The target was a STAS/SEC14 domain-containing protein from Alphaproteobacteria.

Target sequence: MKHAGFEIEIDRDRDILTLRYVGTLTFDVAQRALETCFSDPAVTASTLVLLDTTSAHVHEIDVSWLRRYQAYKDARGYPPQLTALVVSRYEGNQLLGQLWAAMRAMKTPESAGVFTDEQAAIDWLLERRVTPMSATMSA

Starting nanobody, numbered sequentially along the chain: QVQLVESGGGLVQPGRSLRLSCAASGYSGKILYMAWYRQAPGKQRELVASIVGESFTLYADSVKGRFTISRDNGKNTVYLQMNSLKPEDTAVYYCNVGAPSYWGQGTQVTVSS

Structure prediction before any mutation:
Amino acid sequence: MKHAGFEIEIDRDRDILTLRYVGTLTFDVAQRALETCFSDPAVTASTLVLLDTTSAHVHEIDVSWLRRYQAYKDARGYPPQLTALVVSRYEGNQLLGQLWAAMRAMKTPESAGVFTDEQAAIDWLLERRVTPMSATMSA
Amino acid sequence: QVQLVESGGGLVQPGRSLRLSCAASGYSGKILYMAWYRQAPGKQRELVASIVGESFTLYADSVKGRFTISRDNGKNTVYLQMNSLKPEDTAVYYCNVGAPSYWGQGTQVTVSS
């Protein structure tokens, strides 16, 4: 389904939500994407998330933006979901993705992966669903 | 194949210091995210500190002001300087890189009198 600034697709067979940002990724766009995803009854805490920013302009995103984003999710009670983030190969975008993952790991360890290849991201999501995070952490 | 080797753990008295090192090999390119986790017996593994890029750092509240994460510029080596150690810092400390995560085998830190 196409929205202003993002596109959503749900693969019901694999339980994967694909969220693709397109154009300038502002806080308002991100907020609306979250609200749209979590209002869909097919989306639960166990839903795997493929998050694609490869066609987005992320120049507005910094540490302050990421802290605000996490605070918004917390205030709304949105559950953490296993999420694979696909970023462009540009080093600044990869660093920003790793910052997002590091901040997430402070609260929900092992819930995030950062990739420059979409198929690798999908493979990772599917592998992690078969091998639950708690079992991996206890090893 | 990525390998992470931790070193520098040991038995120390409360109030003393230790410096952990982790060398990563087999990783193609520059590692952009490096971190230290710890796991005490009967507890879940917790993030202690992370470094993104060359200098952006995050710390668990329990170690802020006592622990410092750093890395060698241009190398895939991360350090954890642990000052003013307390008995509750006793744990196996694990090096972690990337997302998706790669893990070392861990190094034991024991703080007891």
């Amino acid at each position: 389904m196409k929205h202003a600034g993002f596109e959503i697709e749900i693969d019901r067979d694999r339980d994967i939500l694909t969220l693709r940002y397109v154009g300038t990724l502002t806080f308002d766009v991100a907020q609306r994407a979250l609200e749209t995803c979590f209002s869909d009854p097919a989306v639960t805490a166990s839903t795997l998330v493929l998050l694609d920013t490869t066609s987005a302009h992320v120049h507005e995103i910094d540490v302050s933006w990421l802290r605000r984003y996490q605070a918004y999710k917390d205030a709304r009670g949105y559950p953490p979901q296993l999420t694979a983030l696909v970023v462009s190969r540009y080093e600044g975008n990869q660093l920003l993705g790793q910052l997002w993952a590091a901040m997430r790991a402070m609260k929900t360890p092992e819930s995030a992966g950062v990739f420059t290849d979409e198929q690798a991201a999908i493979d990772w999501l599917l592998e992690r669903r078969v091998t639950p995070m708690s079992a991996t952490m206890s090893a | 194949q990525v390998q992470l080797v931790e070193s520098g753990g040991g038995l120390v008295q409360p109030g003393r210091s230790l410096r952990l090192s982790c060398a990563a090999s087999g990783y193609s390119g520059k590692i952009l995210y490096m971190a230290w986790y710890r796991q005490a017996p009967g507890k879940q593994r917790e993030l202690v500190a992370s470094i993104v890029g060359e200098s952006f750092t995050l710390y668990a509240d329990s170690v802020k002001g006592r622990f410092t994460i750093s890395r060698d510029n241009g190398k895939n080596t991360v350090y954890l300087q642990m000052n003013s150690l307390k008995p509750e810092d006793t744990a196996v400390y694990y090096c972690n890189v990337g997302a998706p995560s790669y893990w070392g085998q861990g190094t034991q830190v024991t703080v007891s009198s």

All structures and outcomes described here are computed predictions that have not been checked by experiment.

In the first round, V52→L/G98→Y was predicted to weaken binding greatly. The binder's V52, in CDR2, had packed against target Q98 and L99, while its G98, in CDR3, only grazed target Q98. Both mutations added bulk beside the same helix and may have crowded it, but the variant could not be placed reliably.

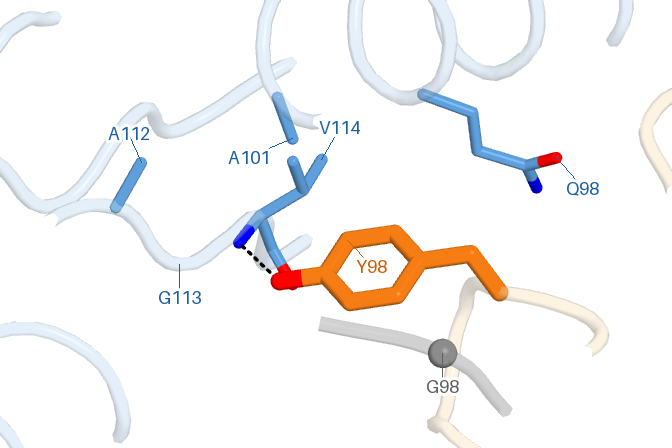
G98→Y near target Q98, A101 and V114, with the old side chain in gray, the new one in orange and target residues in blue. Here and below, any dashes link polar atoms that lie close in one sampled model; a bond that most other predictions lack is treated as absent in the text.

With P100→V/S101→R, predicted affinity rose, and the variant became the parent sequence. In CDR3, P100 had rested on target F115 and W124, whereas valine kept a hydrophobic contact with W124 and reached E110 and A112. Binder position 101 shifted its light contact from target E110 to V114 and F115. The binder's A99 lost its backbone hydrogen bond to target V114, but framework R45 gained a salt bridge to target E110, suggesting a useful resettling of the loop.

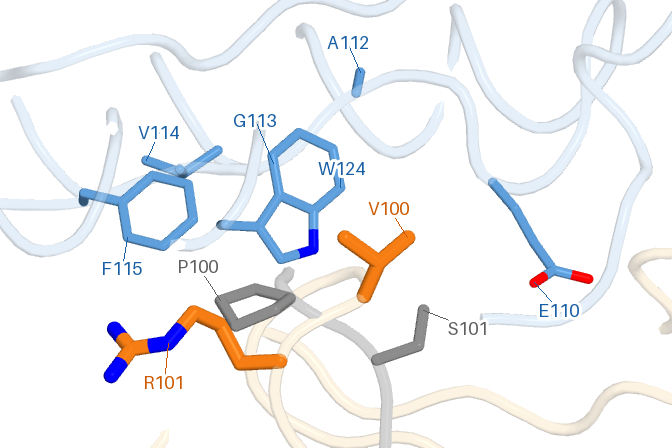
P100→V/S101→R beside target E110, A112, V114, F115 and W124.

S28→T/S50→N/V52→T ranked far lower than the parent sequence. The binder's S28 had made no steady contact, S50 had brushed target A102, and V52 had packed on target Q98 and L99. No dependable pose emerged, and the old contacts did not explain so large a loss from such modest changes.

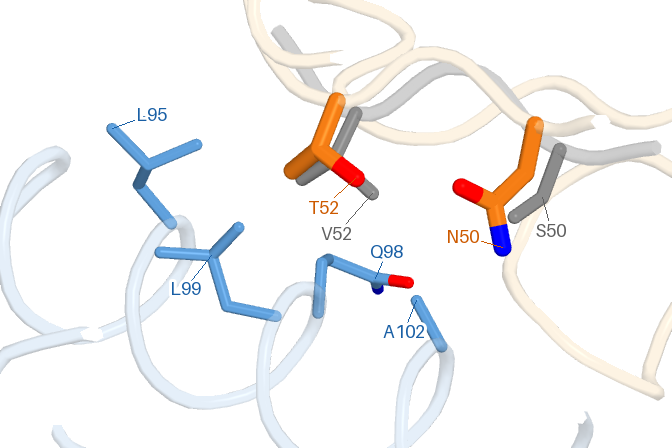
V52→T and S50→N facing target L95, Q98, L99 and A102.

The CDR2 pair L58→I/Y59→P was expected to reduce affinity sharply and left the pose uncertain. L58 had covered a hydrophobic patch formed by target A102, M103 and M106, with Y59 just reaching M106. Isoleucine branches closer to the backbone and proline removes a backbone hydrogen-bond donor, so either could have disturbed that fit.

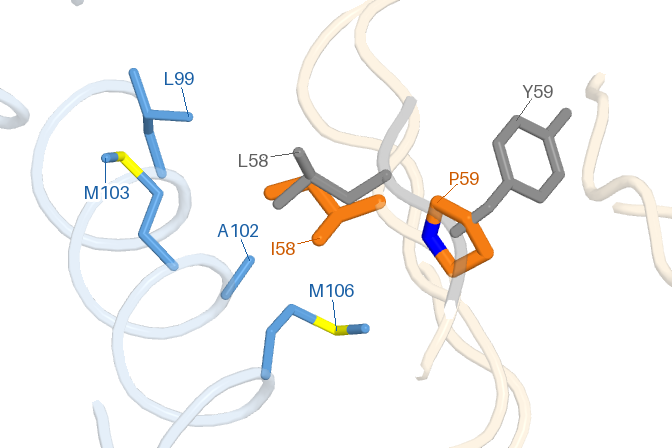
L58→I/Y59→P near target A102, M103 and M106.

L32→P/Y33→P/V100→A made the nanobody much less likely to bind, by the model, with no trustworthy complex. In CDR1, L32 had packed on target Q94 and L95, and Y33 on Q98 and A102. Consecutive prolines may have distorted that loop, while alanine offered less surface to target E110, A112 and W124 than V100 had.

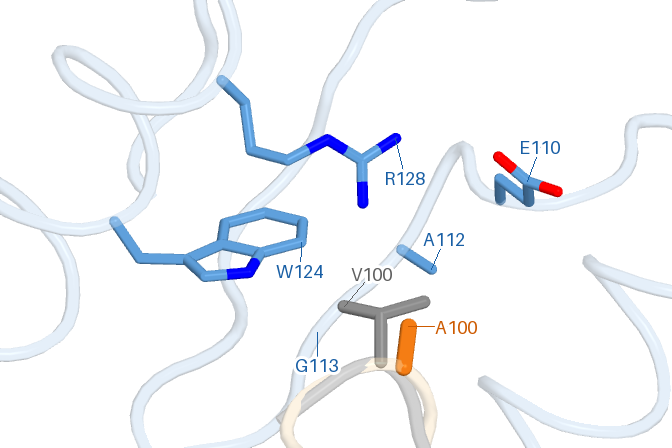
V100→A near target E110, A112 and W124.

Predicted affinity fell steeply with F56→P/L58→K. The binder's F56 had lain against target V63 and L99, and its L58 against A102, M103 and M106. The new arrangement was unresolved, but removing an aromatic ring and bringing a charge to this nonpolar surface were both plausible costs.

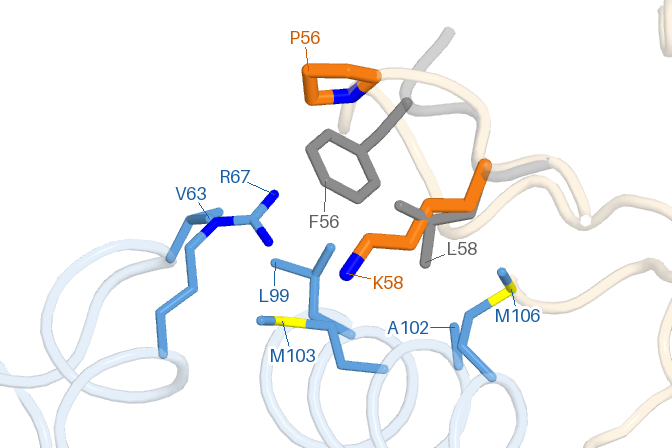
L58→K/F56→P, laid onto the earlier design's pose, near target V63, L99, M103 and M106.

In round seven, L32→K/Y33→L ranked far lower and gave no convincing pose. Lysine put a charge where leucine had met target Q94 and L95, and leucine replaced the ring that had touched target Q98 and A102. The lost hydrophobic fit at L95 was one possible cause, although the two mutations could not be separated.

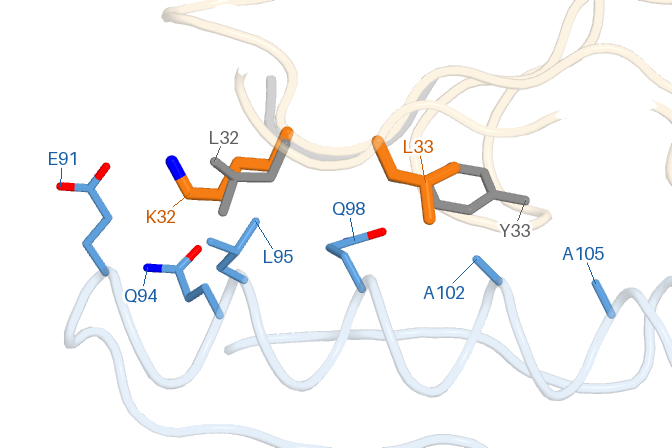
L32→K/Y33→L opposite target Q94, L95, Q98 and A102.

Y33→F/F56→G/L58→E was predicted to weaken binding severely, and the model could not settle on a complex. At binder position 33, only a hydroxyl was removed from the ring beside target Q98 and A102. The CDR2 mutations seemed likelier causes, since glycine left nothing to cover target V63 and L99, and glutamate brought a charge to the patch around M103.

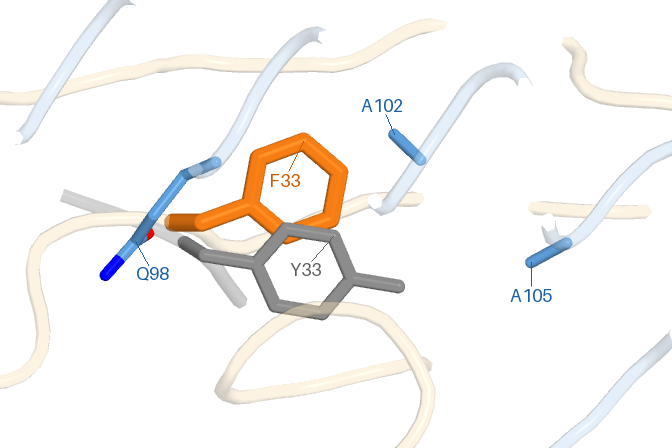
Y33→F beside target Q98, A102 and A105.

For Y33→K/G53→T/G98→L, the model expected a large reduction in affinity. The binder's G53 and G98 had only skimmed target L95 and Q98, respectively, and Y33 had packed on Q98 and A102. Branched side chains may have fitted poorly in place of the glycines, or lysine may have suited the helix badly. Without a reliable pose, the cause stayed open.

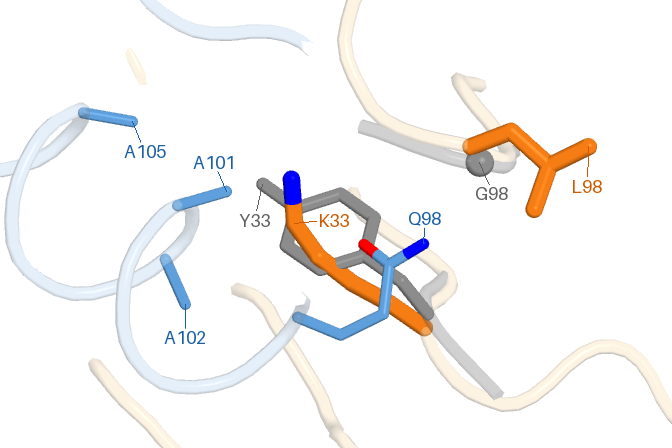
Y33→K and G98→L, laid onto the earlier design's pose, near target Q98, A101 and A102.

L32→K/Y33→L/F56→L also ranked far below the parent sequence, again with an uncertain pose. It repeated the CDR1 pair from round seven, facing target Q94, L95, Q98 and A102, and shrank the side chain over V63 and L99. That pair had already fared badly alone, so little could be learned about F56→L.

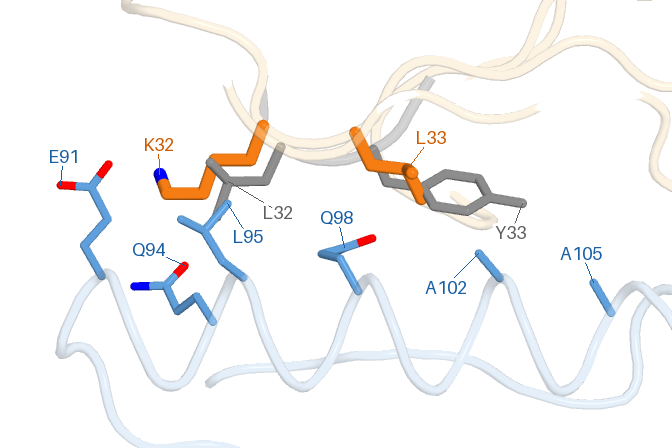
L32→K/Y33→L near target E91, Q94, L95 and Q98.

With K30→R/V52→I/L58→I, predicted affinity dropped a long way and no credible pose was found. Arginine preserved the charge that had paired K30, in CDR1, with target E91. The isoleucines preserved hydrophobicity opposite target L99 and M103. Because the chemistry changed so little, side-chain shape probably mattered at one or more of these positions.

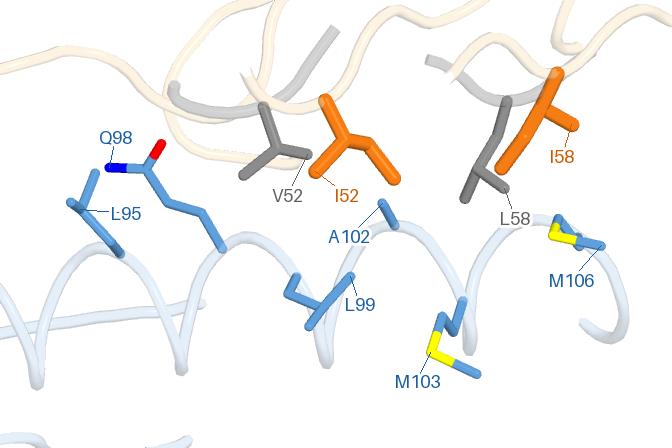
V52→I and L58→I against target Q98, L99, A102, M103 and M106.

K30→N/V100→H/R101→D left the nanobody far less likely to bind, by the model, and its placement was unclear. Asparagine could not replace the salt bridge from K30 to target E91, and histidine was larger and more polar than the valine on target W124. Aspartate reversed a charge at the edge of target V114 and F115, and may have been repelled by nearby E110.

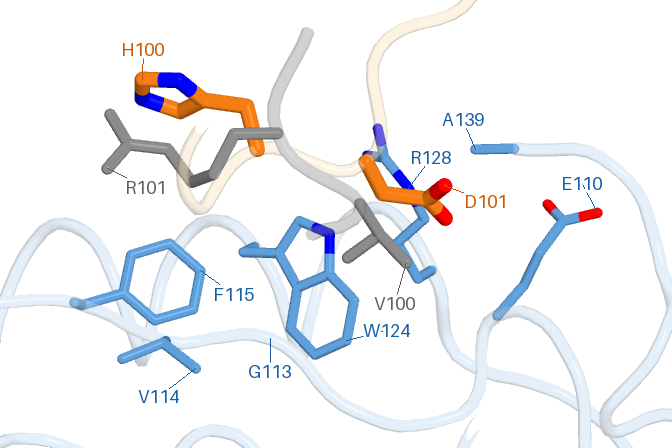
V100→H/R101→D, laid onto the earlier design's pose, near target E110, V114, F115 and W124.

In round thirteen, S50→N/Y59→L/G98→N was predicted to strengthen binding greatly, and it became the parent sequence. Where serine had only brushed target A102, the longer N50 packed on it and hydrogen-bonded to its backbone. The binder's L59 and N98 remained in slight contact with target M106 and Q98, respectively. Framework Y37 gained packing on target E110, while K30 lost its salt bridge to target E91. N50 offered the most visible explanation, but it had also appeared in the much lower-ranked third round, so its value probably depended on the accompanying mutations.

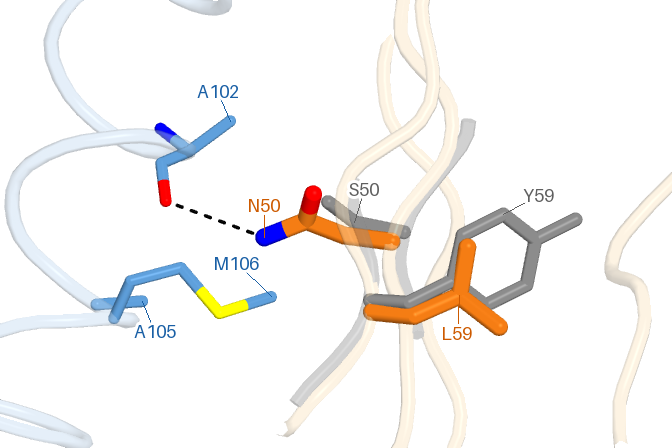
S50→N/Y59→L beside target A102, A105 and M106.

Y33→Q/V52→T/R101→Q ranked higher and was carried forward as the parent sequence. Q33 kept contact with target Q98 but gave up A102, and T52, close to valine in shape, still packed on target Q98 and L99. The binder's Q101 made no steady contact, whereas arginine had by then been packing on target F115. Binder N98 gained a hydrogen bond to target Q98, and the K30 salt bridge to target E91 returned. Those gains may have outweighed the loss of the N50 hydrogen bond and the Y37 contact. With N50 and T52 now both present, S28→T became a suspect for the third round, although the surrounding sequence had also changed.

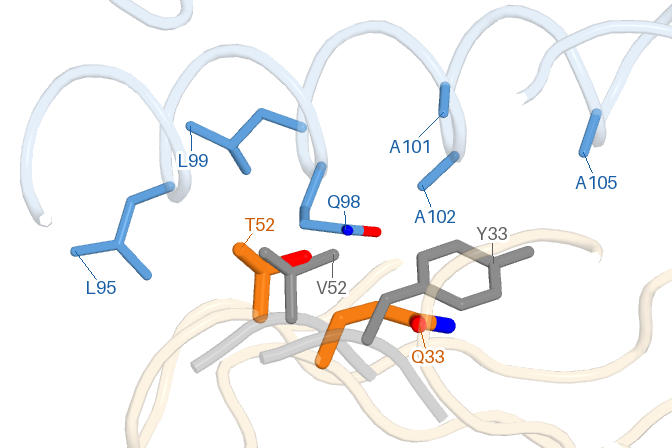
V52→T and Y33→Q facing target L95, Q98, L99 and A102.

K30→L/Q33→K/L59→Y was expected to reduce affinity substantially and produced no dependable complex. Leucine removed the charge that had paired with target E91, lysine replaced a neutral amide against target Q98, and tyrosine returned to the fringe of target M106. The CDR1 mutations altered firmer contacts, making them the likelier causes.

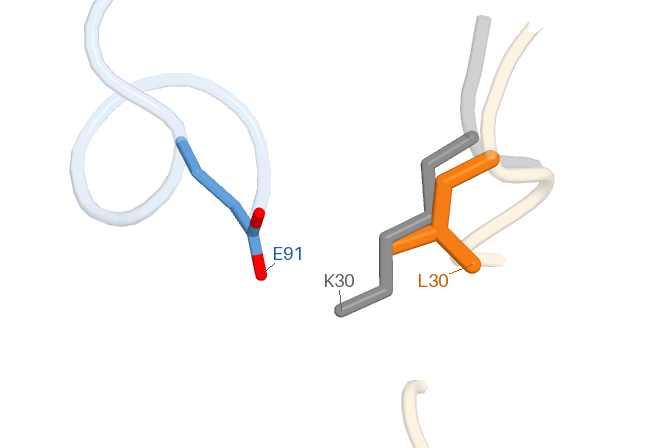
K30→L, laid onto the earlier design's pose, beside target E91.

K30→R/Q33→T/T52→I ranked far lower than the parent sequence. R30 kept the salt bridge to target E91 but not the packing, and T33 still touched target Q98. I52 retained target L99 while losing Q98. The hydrogen bond from binder N98 to target Q98 disappeared, as did the contact between V100 and target E110. The larger isoleucine may have nudged the nanobody off the helix, though its effect was not isolated.

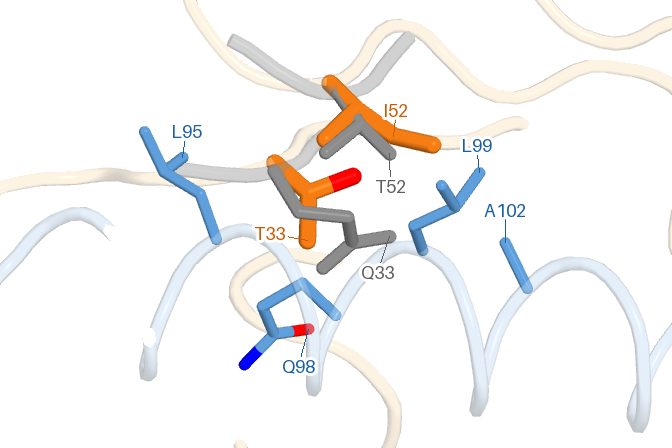
T52→I and Q33→T near target L95, Q98, L99 and A102.

The best design was the one from round fourteen, carrying Y33→Q/S50→N/V52→T/Y59→L/G98→N/P100→V/S101→Q. It ranked far higher than the starting nanobody, and its interface was predicted with confidence.

Final sequence: QVQLVESGGGLVQPGRSLRLSCAASGYSGKILQMAWYRQAPGKQRELVANITGESFTLLADSVKGRFTISRDNGKNTVYLQMNSLKPEDTAVYYCNVNAVQYWGQGTQVTVSS

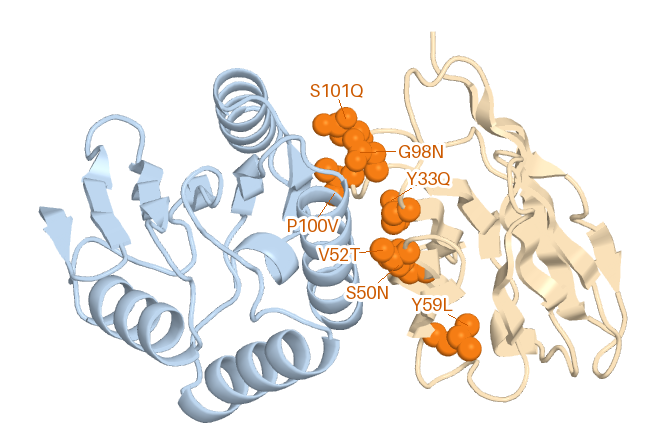
The whole final complex, with the target in pale blue, the binder in pale orange and side chains that differ from the start as orange spheres.

Overall, the predictions favored hydrophobic cover along the target's helical surface from L95 to M106. Binder L32 lay on target L95, F56 on V63 and L99, L58 on A102 and M103, and framework L47 on A102, A105 and M106. Around target Q98 they favored neutral polar side chains: binder Q33 and a compact T52 packed against it, while N98 and the A99 backbone supplied hydrogen bonds. Binder N50 sat against target A102. At the edges, positive charges met the target's glutamates, K30 with E91 and R45 with E110. Binder V100 provided a small hydrophobic contact with target W124 and joined W103 against E110, while position 101 needed no steady contact.

The predictions disfavored variants with leucine or isoleucine at binder position 52, lysine at 33, bulky hydrophobic residues at 98, or prolines introduced into CDR1 or CDR2. Every variant that replaced K30, L32, F56, L58 or V100 also ranked far lower, even with conservative substitutions. All these mutations came in combinations, so the evidence for each individual position remained indirect.